Mutations in a minibinder designed against a SocA-like Panacea domain protein

The target was the antitoxin SocA-like Panacea domain-containing protein from an unclassified Fibrobacter.

Target sequence: MSFDINKLIGFAAYVMRVMGSDSLQYIMLIKLMYLSDRKFLDLYDETISNDSFVSMDQGPVLSRLLNLIHGECAPNLQDAWDKCFATTGYNINVASENTLVNERMLSRAEMKVIESVVEEFGKRDVWDLINNYMHALPEWKNPHGSSIPIRLEDMMKALKKDESEIKAVIESNEERRHEEELLKKALA

Starting binder sequence: MIDFDALSDDELLEELSEYGKPGARQLTAAQRVRVKFIIHREPDPSPEEEEMRERILEILQEVRAQ

The two are predicted to dock like this:
């Protein structure tokens, strides 16, 4: 499937709702969303966000999410994000209660995965999570101040999936993405 | 031998819920990806549908672990 800013907003908003807060350290939000994408990939062979993943010094991140938080994304995506969230210092804050419509873009399965990730990791100190969990993930490579792409295949290898499983997931996702693009073109 | 590619989404889920692990062991990797896609896309499952989908996911995970 392809990236959808409205679904990403719903995903972020739901993580914050399950955390019980309208304000969260944005690095914690990024890690919880990465871990949710990773767990959903493990169980259901897809990510929730359909974002791109990169290794950075403080562990894996969602690339478009990080850019949105910093105000550095393409204007159409940034404008949609900014209606719902505002970053102040190191905190991301809910700016609008209209996120409920976006949250309903999540399936029940996606919501359950998010809830389980928040239950397992949401109360951890973020520096402990980074240093003792995120840096230990097999797909993370120390980029030494840069960034290194994390391919979906790298994540699935880290999840102990075999080559035939990985090939099947990649081919299926490419087929669905291609079909989605053809449908959008036909309906446009 | 069941031709899983010929089944509709509903027929496929019914087959797996009825025959459990033996049915799931006959699936190819591609067919398992299709089943996982079907079970997570329902935005508003009934309680009965949710229970069935969770059972099917558990079966797939158990077969994979072997």
């Amino acid at each position: 499937m392809s990236f959808d800013i409205n679904k990403l907003i719903g995903f972020a908003a739901y993580v914050m709702r399950v955390m019980g807060s309208d304000s969260l350290q944005y690095i914690m939000l990024i890690k919880l969303m990465y871990l949710s994408d990773r767990k959903f990939l493990d169980l259901y062979d897809e990510t929730i966000s359909n974002d791109s993943f990169v290794s950075m010094d403080q562990g894996p991140v969602l690339s478009r999410l990080l850019n949105l938080i910093h105000g550095e994304c393409a204007p159409n995506l940034q404008d949609a994000w900014d209606k719902c969230f505002a970053t102040t210092g190191y905190n991301i804050n809910v700016a609008s209660e209209n996120t409920l419509v976006n949250e309903r873009m999540l399936s029940r399965a996606e919501m359950k995965v998010i809830e389980s990730v928040v239950e397992e990791f949401g109360k951890r100190d973020v520096w402990d999570l980074i240093n003792n969990y995120m840096h230990a993930l097999p797909e993370w490579k120390n980029p030494h101040g840069s960034s290194i792409p994390i391919r979906l295949e790298d994540m699935m290898k880290a999840l102990k999936k075999d080559e035939s499983e990985i090939k099947a997931v990649i081919e299926s996702n490419e087929e669905r993405r291609h079909e989605e693009e053809l449908l959008k073109k036909a309906l446009a | 031998m069941i031709d899983f590619d010929a089944l509709s989404d509903d027929e496929l889920l019914e087959e797996l819920s009825e025959y459990g692990k033996p049915g799931a062991r006959q699936l190819t990797a591609a067919q398992r990806v299709r089943v996982k896609f079907i079970i997570h896309r329902e935005p508003d499952p009934s309680p009965e549908e949710e229970e069935m989908r969770e059972r099917i996911l558990e079966i797939l995970q158990e077969v994979r672990a072997q």

All structures and outcomes below were computed, and none was confirmed by experiment.

(1) The first candidate, L57→D + R64→H, ranked far worse than the starting binder, which remained the parent sequence. Both positions lay in the binder's fourth helix. L57 had packed against target L43 and Y44, while R64 had formed salt bridges with target D42 and E165 and a hydrogen bond to the backbone of target L159. The candidate could not be placed on the target with confidence. A carboxylate beside nonpolar side chains and a short, mostly neutral histidine beside acidic ones were both plausible liabilities, but their effects could not be separated.

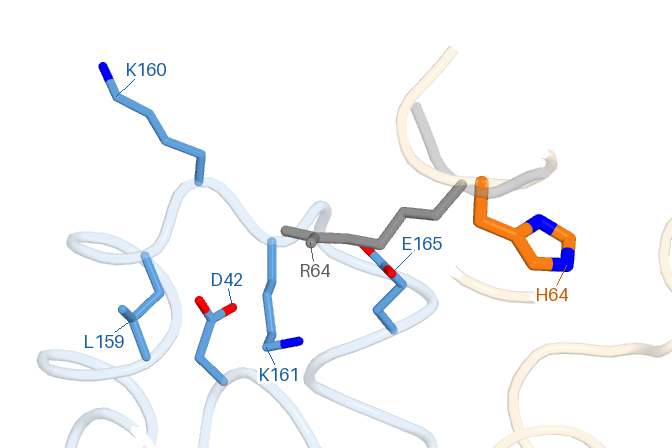
R64→H laid onto the earlier design's pose near target D42, L159 and E165, with the old side chain in gray, the new one in orange and target residues in blue. Here and below, any dashes link polar atoms that lie close in one sampled model; the text follows the consensus of the predictions, so the two can differ.

(2) The calculation strongly disfavored K36→V + E50→D. In the parent sequence, K36 of the third helix lay against target Y44 and D45 and paired with the charge of D45. E50, in the fourth helix, formed salt bridges with target R108 and K112. No reliable binding mode emerged for the candidate. Valine removed both the length and the charge of the lysine, whereas aspartate kept the charge of the glutamate with less reach, and either change might have contributed.

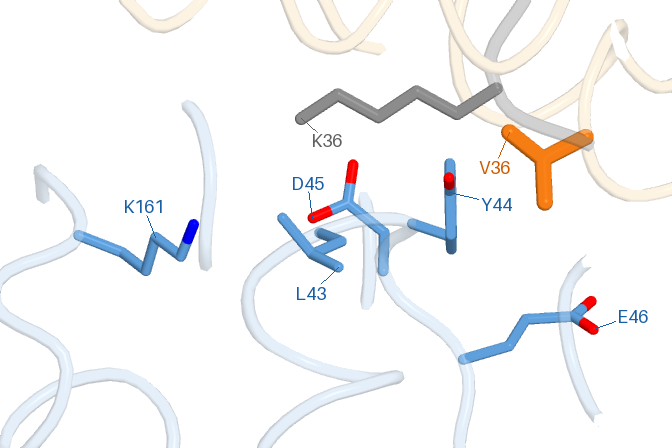
K36→V and the neighboring target residues Y44, D45 and K161.

(3) R41→M alone was expected to hurt binding. Binder R41, in the loop after the third helix, had shown only a potentially repulsive approach to target K7, and methionine made no persistent contact. Removing that like-charge pairing therefore brought no net benefit, and the contacts did not explain the decline.

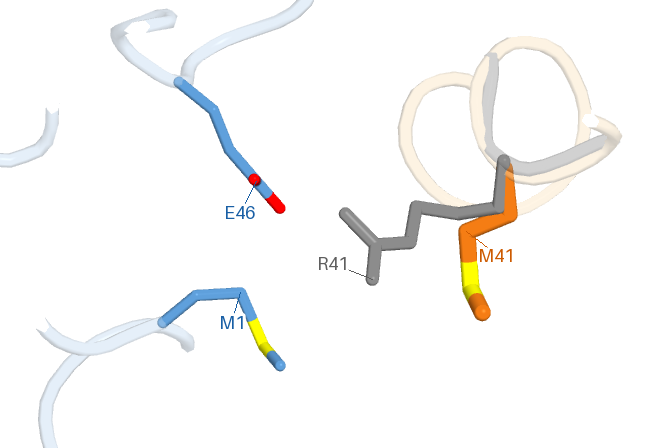
R41→M shown with target M1 and E46.

(4) Q61→R + R64→M ranked worse than the parent sequence. Binder position 61, in the fourth helix, only grazed target L43 with either side chain. Methionine at 64 gave up the arginine's salt bridges and its hydrogen bond to the target backbone, leaving faint contact with target D162 and E165. Elsewhere, binder K36 and R41 gained salt bridges to target E165 and E46, respectively, and binder I39 lost its packing on target Y44. The loss of the arginine's polar contacts was the likeliest cause, although it was not tested in isolation.

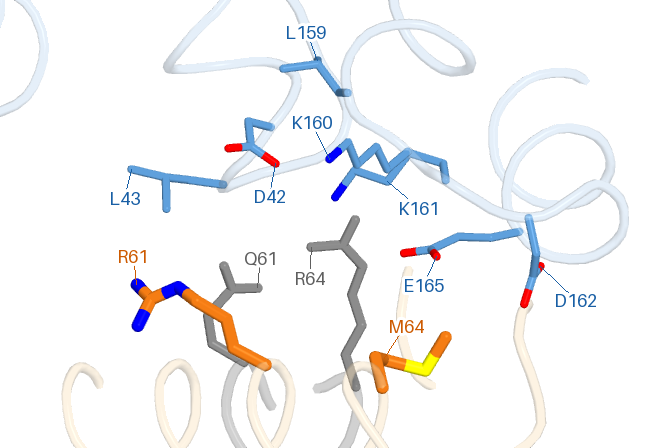
Q61→R + R64→M among target residues including D42, L43, L159, D162 and E165.

(5) E42→P + R64→I was predicted to hurt considerably, and the position of the binder on the target became uncertain. Binder E42 had made no lasting contact, but proline could have restricted the shape of its loop. Isoleucine at 64 could supply neither the charge nor the side-chain hydrogen bonding of arginine. The result agreed with the earlier replacements of R64, each of which had also carried a second mutation.

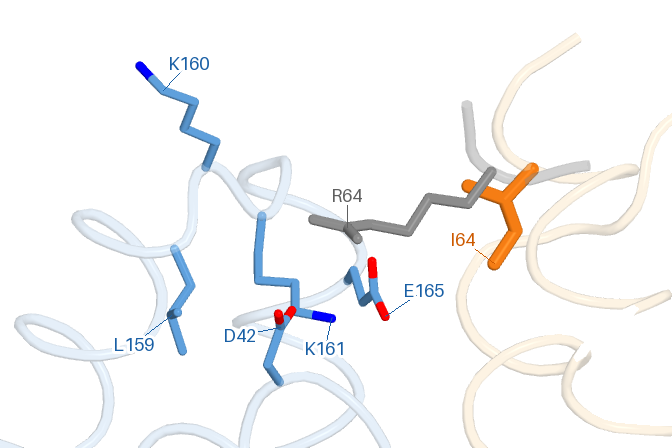
R64→I beside target D42, L159 and E165.

(6) Combining E54→R + L57→V gave a candidate that ranked far worse and had no dependable modelled complex. Binder E54, in the fourth helix, had formed a salt bridge with target K112, so arginine would have replaced an attraction with a repulsion. Valine at 57 offered a shorter, β-branched side chain to target L43 and Y44. The damage could not be assigned to either mutation alone.

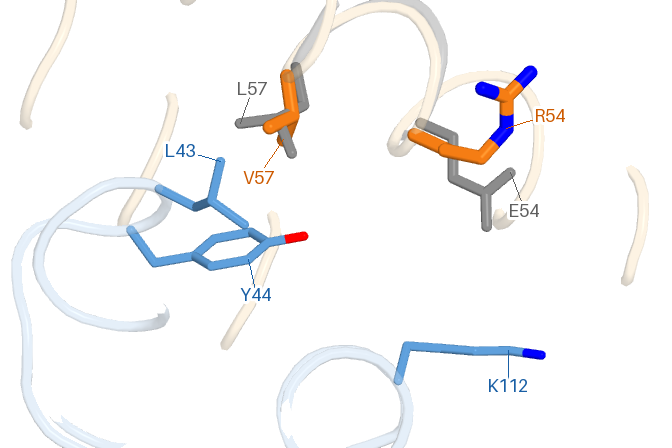
E54→R + L57→V with target L43, Y44 and K112.

(7) The single mutation A30→Y was strongly disfavored. Binder A30, in the third helix, had only brushed target A168, and with tyrosine the calculation did not settle on a trustworthy arrangement. The light contact of the alanine evidently did not signal usable space. A large aromatic ring may have crowded the target helix carrying A168.

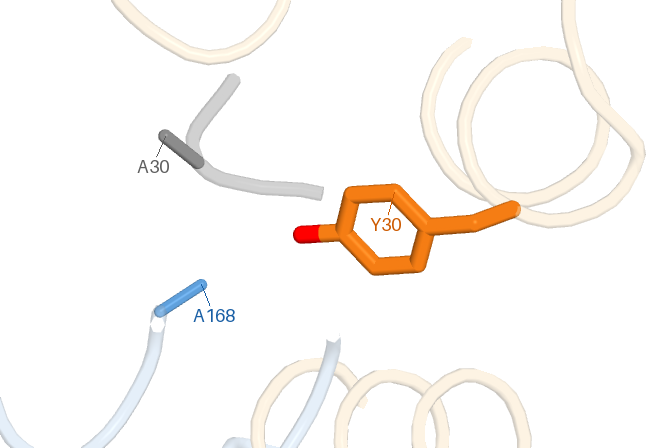
A30→Y laid onto the earlier design's pose next to target A168.

(8) P43→L + L57→F ranked far below the parent sequence, again without a confidently placed binder. P43 had no steady contact with the target, but may have helped to shape the binder loop between the third and fourth helices. Phenylalanine kept position 57 hydrophobic while presenting a larger, flatter group to target L43 and Y44. A poor fit there, a looser loop, or both could have accounted for the result.

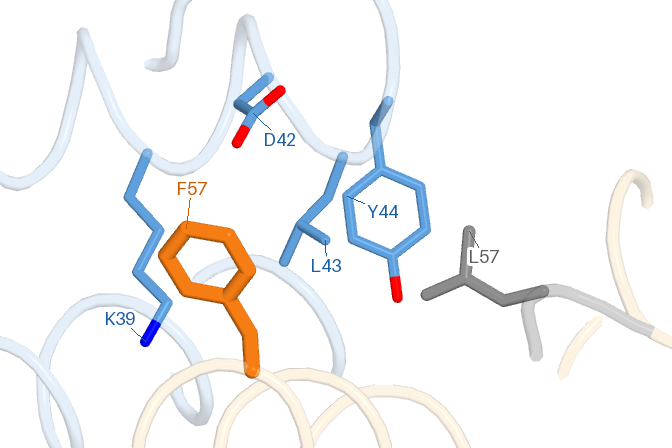
L57→F laid onto the earlier design's pose near target K39, D42, L43 and Y44.

(9) On its own, K36→T was expected to hurt binding severely, and it left no credible docked structure. Threonine was short and uncharged, and so unlikely to reproduce the binder lysine's packing on target Y44 or its salt bridge to target D45. Those contacts apparently outweighed the lysine's proximity to the like charge of target K161. The result also suggested that K36→V could have been enough to explain the second candidate.

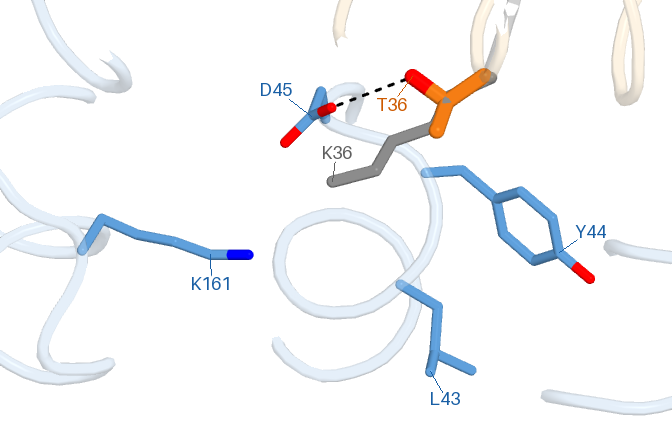
K36→T with target L43, Y44, D45 and K161.

(10) E54→A left the ranking essentially unchanged, and the parent sequence was retained. Alanine lost the salt bridge to target K112 and made no other stable contact. The glutamate's ion pair thus appeared to contribute little, perhaps because binder E50 also engaged K112. Simple loss of that pair was therefore an unlikely explanation for the sixth candidate.

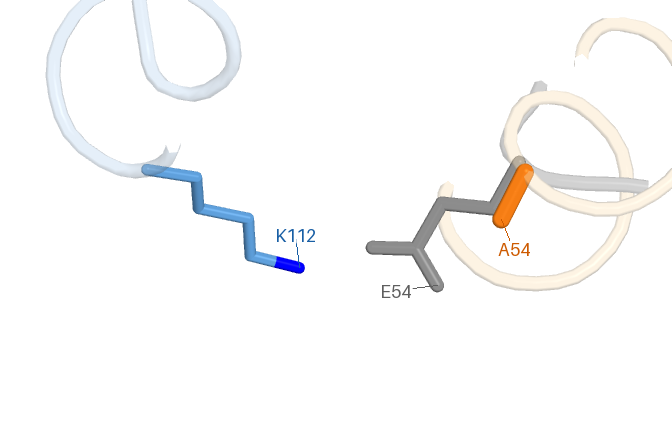
E54→A opposite target K112.

(11) The calculation heavily disfavored A30→K + V33→A, both in the binder's third helix. K30 formed a new salt bridge with target E175. However, where V33 had packed on target D45, A168 and V169, alanine made only glancing contact with D45, V169 and S172. Binder F37 and H40 also lost their packing and hydrogen bond, respectively, with target E46. The new ion pair did not compensate. A smaller residue at 33, a larger one at 30, or the two together may have unseated the helix.

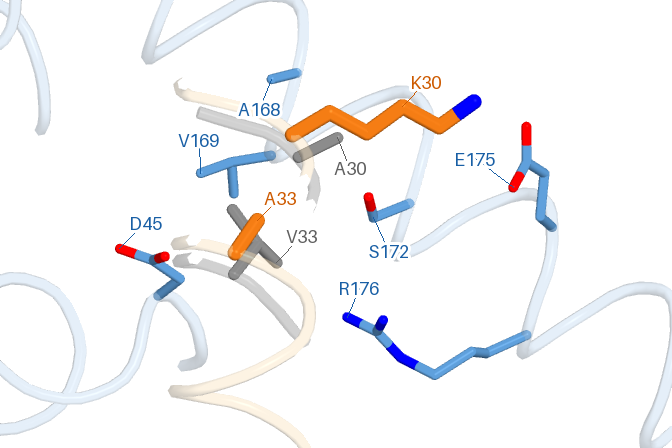
A30→K + V33→A facing target D45, A168, V169, S172 and E175.

(12) E54→D ranked better, and this candidate became the parent sequence. Aspartate kept the salt bridge to target K112, and binder E50 now also packed against that lysine. Since alanine had been neutral, the gain probably reflected more than the mere presence of a charge. The shorter acid may have held K112 in a position better suited to both binder residues.

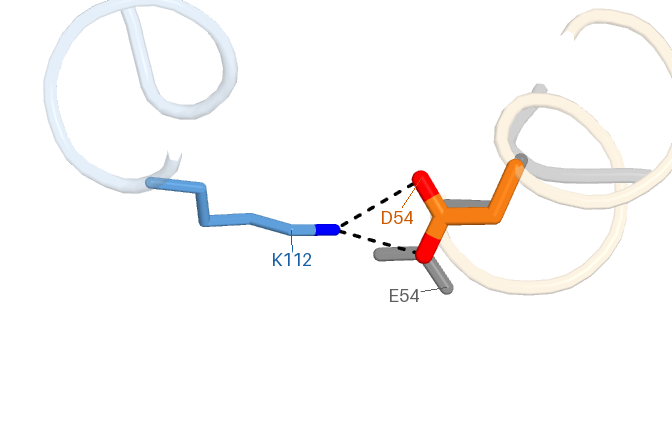
E54→D alongside target K112.

(13) F37→H + I39→L, in the third helix, was favored by the calculation and was carried forward with D54. Binder F37 had packed on target E46 and R176, whereas histidine packed on target D45 and formed a hydrogen bond to its backbone. Leucine at 39 contacted target Y44, as isoleucine had. Elsewhere, binder A29 gained packing on target S164, and binder K36 and R41 gained salt bridges to target E165 and E46. Binder V33 no longer packed on D45, nor R64 on E165. A polar ring plausibly suited this charged surface better than phenylalanine, but the benefit could be credited only to the pair.

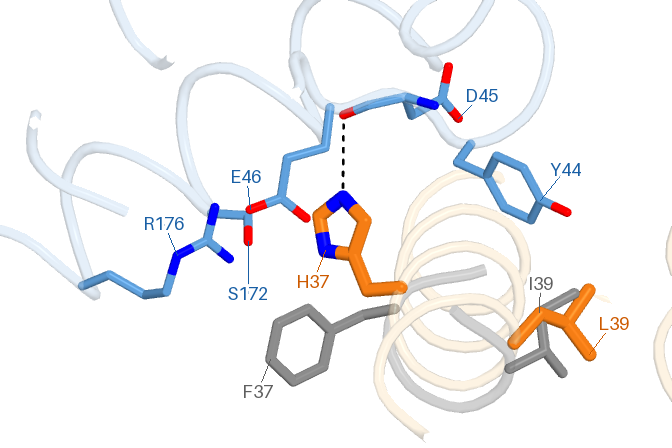
F37→H + I39→L with target Y44, D45, E46 and R176.

(14) E14→R + H40→A was expected to help, and both mutations entered the parent sequence. Position 14, in the binder's first helix, had no sustained target contact before or after. At the end of the third helix, A40 retained the histidine's packing on target F40 and Y44 and its backbone hydrogen bond to target S107, but lost the hydrogen bond to target E46. A backbone hydrogen bond with target R108 shifted from binder P43 to E42. The smaller side chain may have let the adjoining loop sit more comfortably, although an indirect effect of R14 could not be excluded.

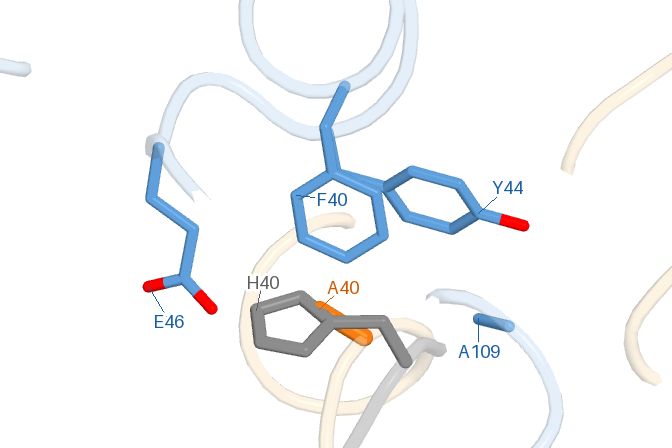
H40→A near target F40, Y44, E46 and A109.

(15) P22→A + L57→T ranked about level with the parent sequence and was not adopted. Binder position 22, in the second helix, made no regular contact with either residue. T57 still packed on target Y44 but no longer on target L43. In this background a smaller, partly polar residue was thus tolerated at 57, which cautioned against blaming that position alone for the earlier results with aspartate, valine and phenylalanine.

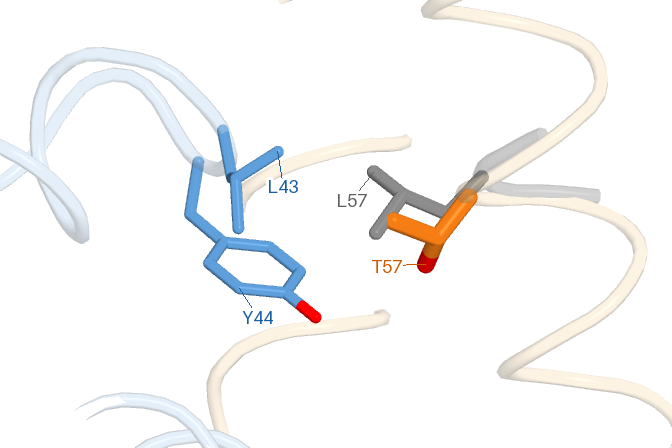
L57→T beside target L43 and Y44.

(16) V35→A + L39→I was disfavored, so the parent sequence stayed as it was. Binder position 35, in the third helix, had no steady target contact in either form. The restored I39 still packed on target Y44, and binder V33 regained contact with target D45. These contacts offered no clear reason for the decline. Leucine may have suited position 39 better, as the thirteenth candidate also hinted, or V35 may have supported the binder's own fold.

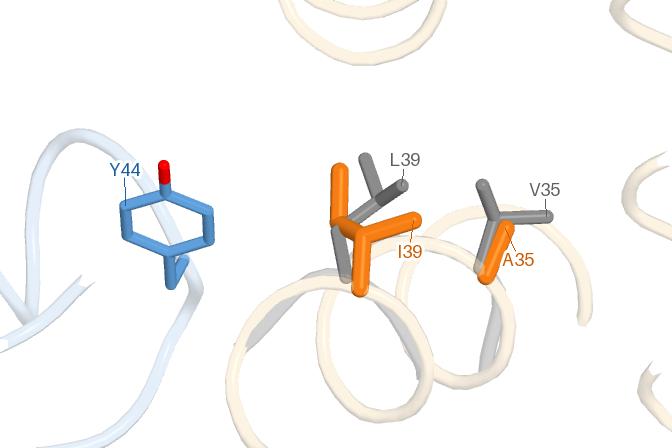
V35→A + L39→I, shown with target Y44.

The best design overall was the fourteenth candidate, carrying E14→R + F37→H + I39→L + H40→A + E54→D. It ranked far better than the starting binder and had a confidently predicted interface.

Final binder sequence: MIDFDALSDDELLRELSEYGKPGARQLTAAQRVRVKHILAREPDPSPEEEEMRDRILEILQEVRAQ

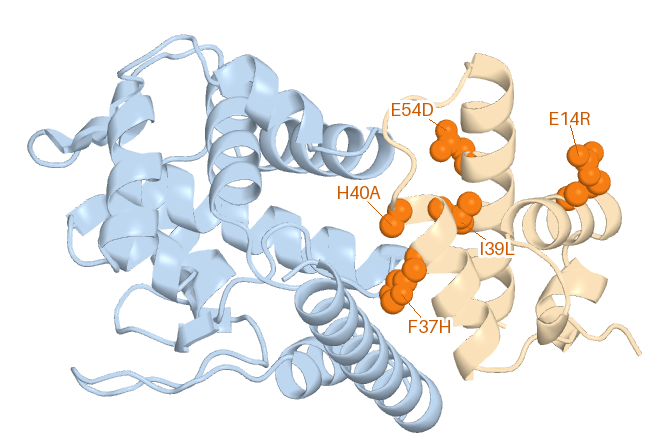
The whole final complex, with the target in pale blue, the binder in pale orange and the side chains that differ from the start as orange spheres.

Taken together, the predictions favored a binder that surrounded target Y44 with its third and fourth helices. This meant the long side chain of K36, leucine at 39, a small residue at 40 and an aliphatic residue at 57, where leucine also reached target L43. Against target A168 and V169, the preferred design kept valine at 33 and a small alanine at 30. Around this packing, the predictions favored complementary charges: binder K36 for target D45 and E165, R41 for E46, R64 for D42, and E50 with the shorter D54 for the basic patch of R108 and K112. Binder H37 and R64 added hydrogen bonds to the target backbone, and the main chain at binder positions 40 and 42 engaged target S107 and R108.

The clearest changes to avoid, each disfavored on its own, were threonine at binder position 36, tyrosine at 30 and methionine at 41. Replacing R64, shrinking V33 and reversing the charge at 54 were also disfavored, though only in combination with other mutations.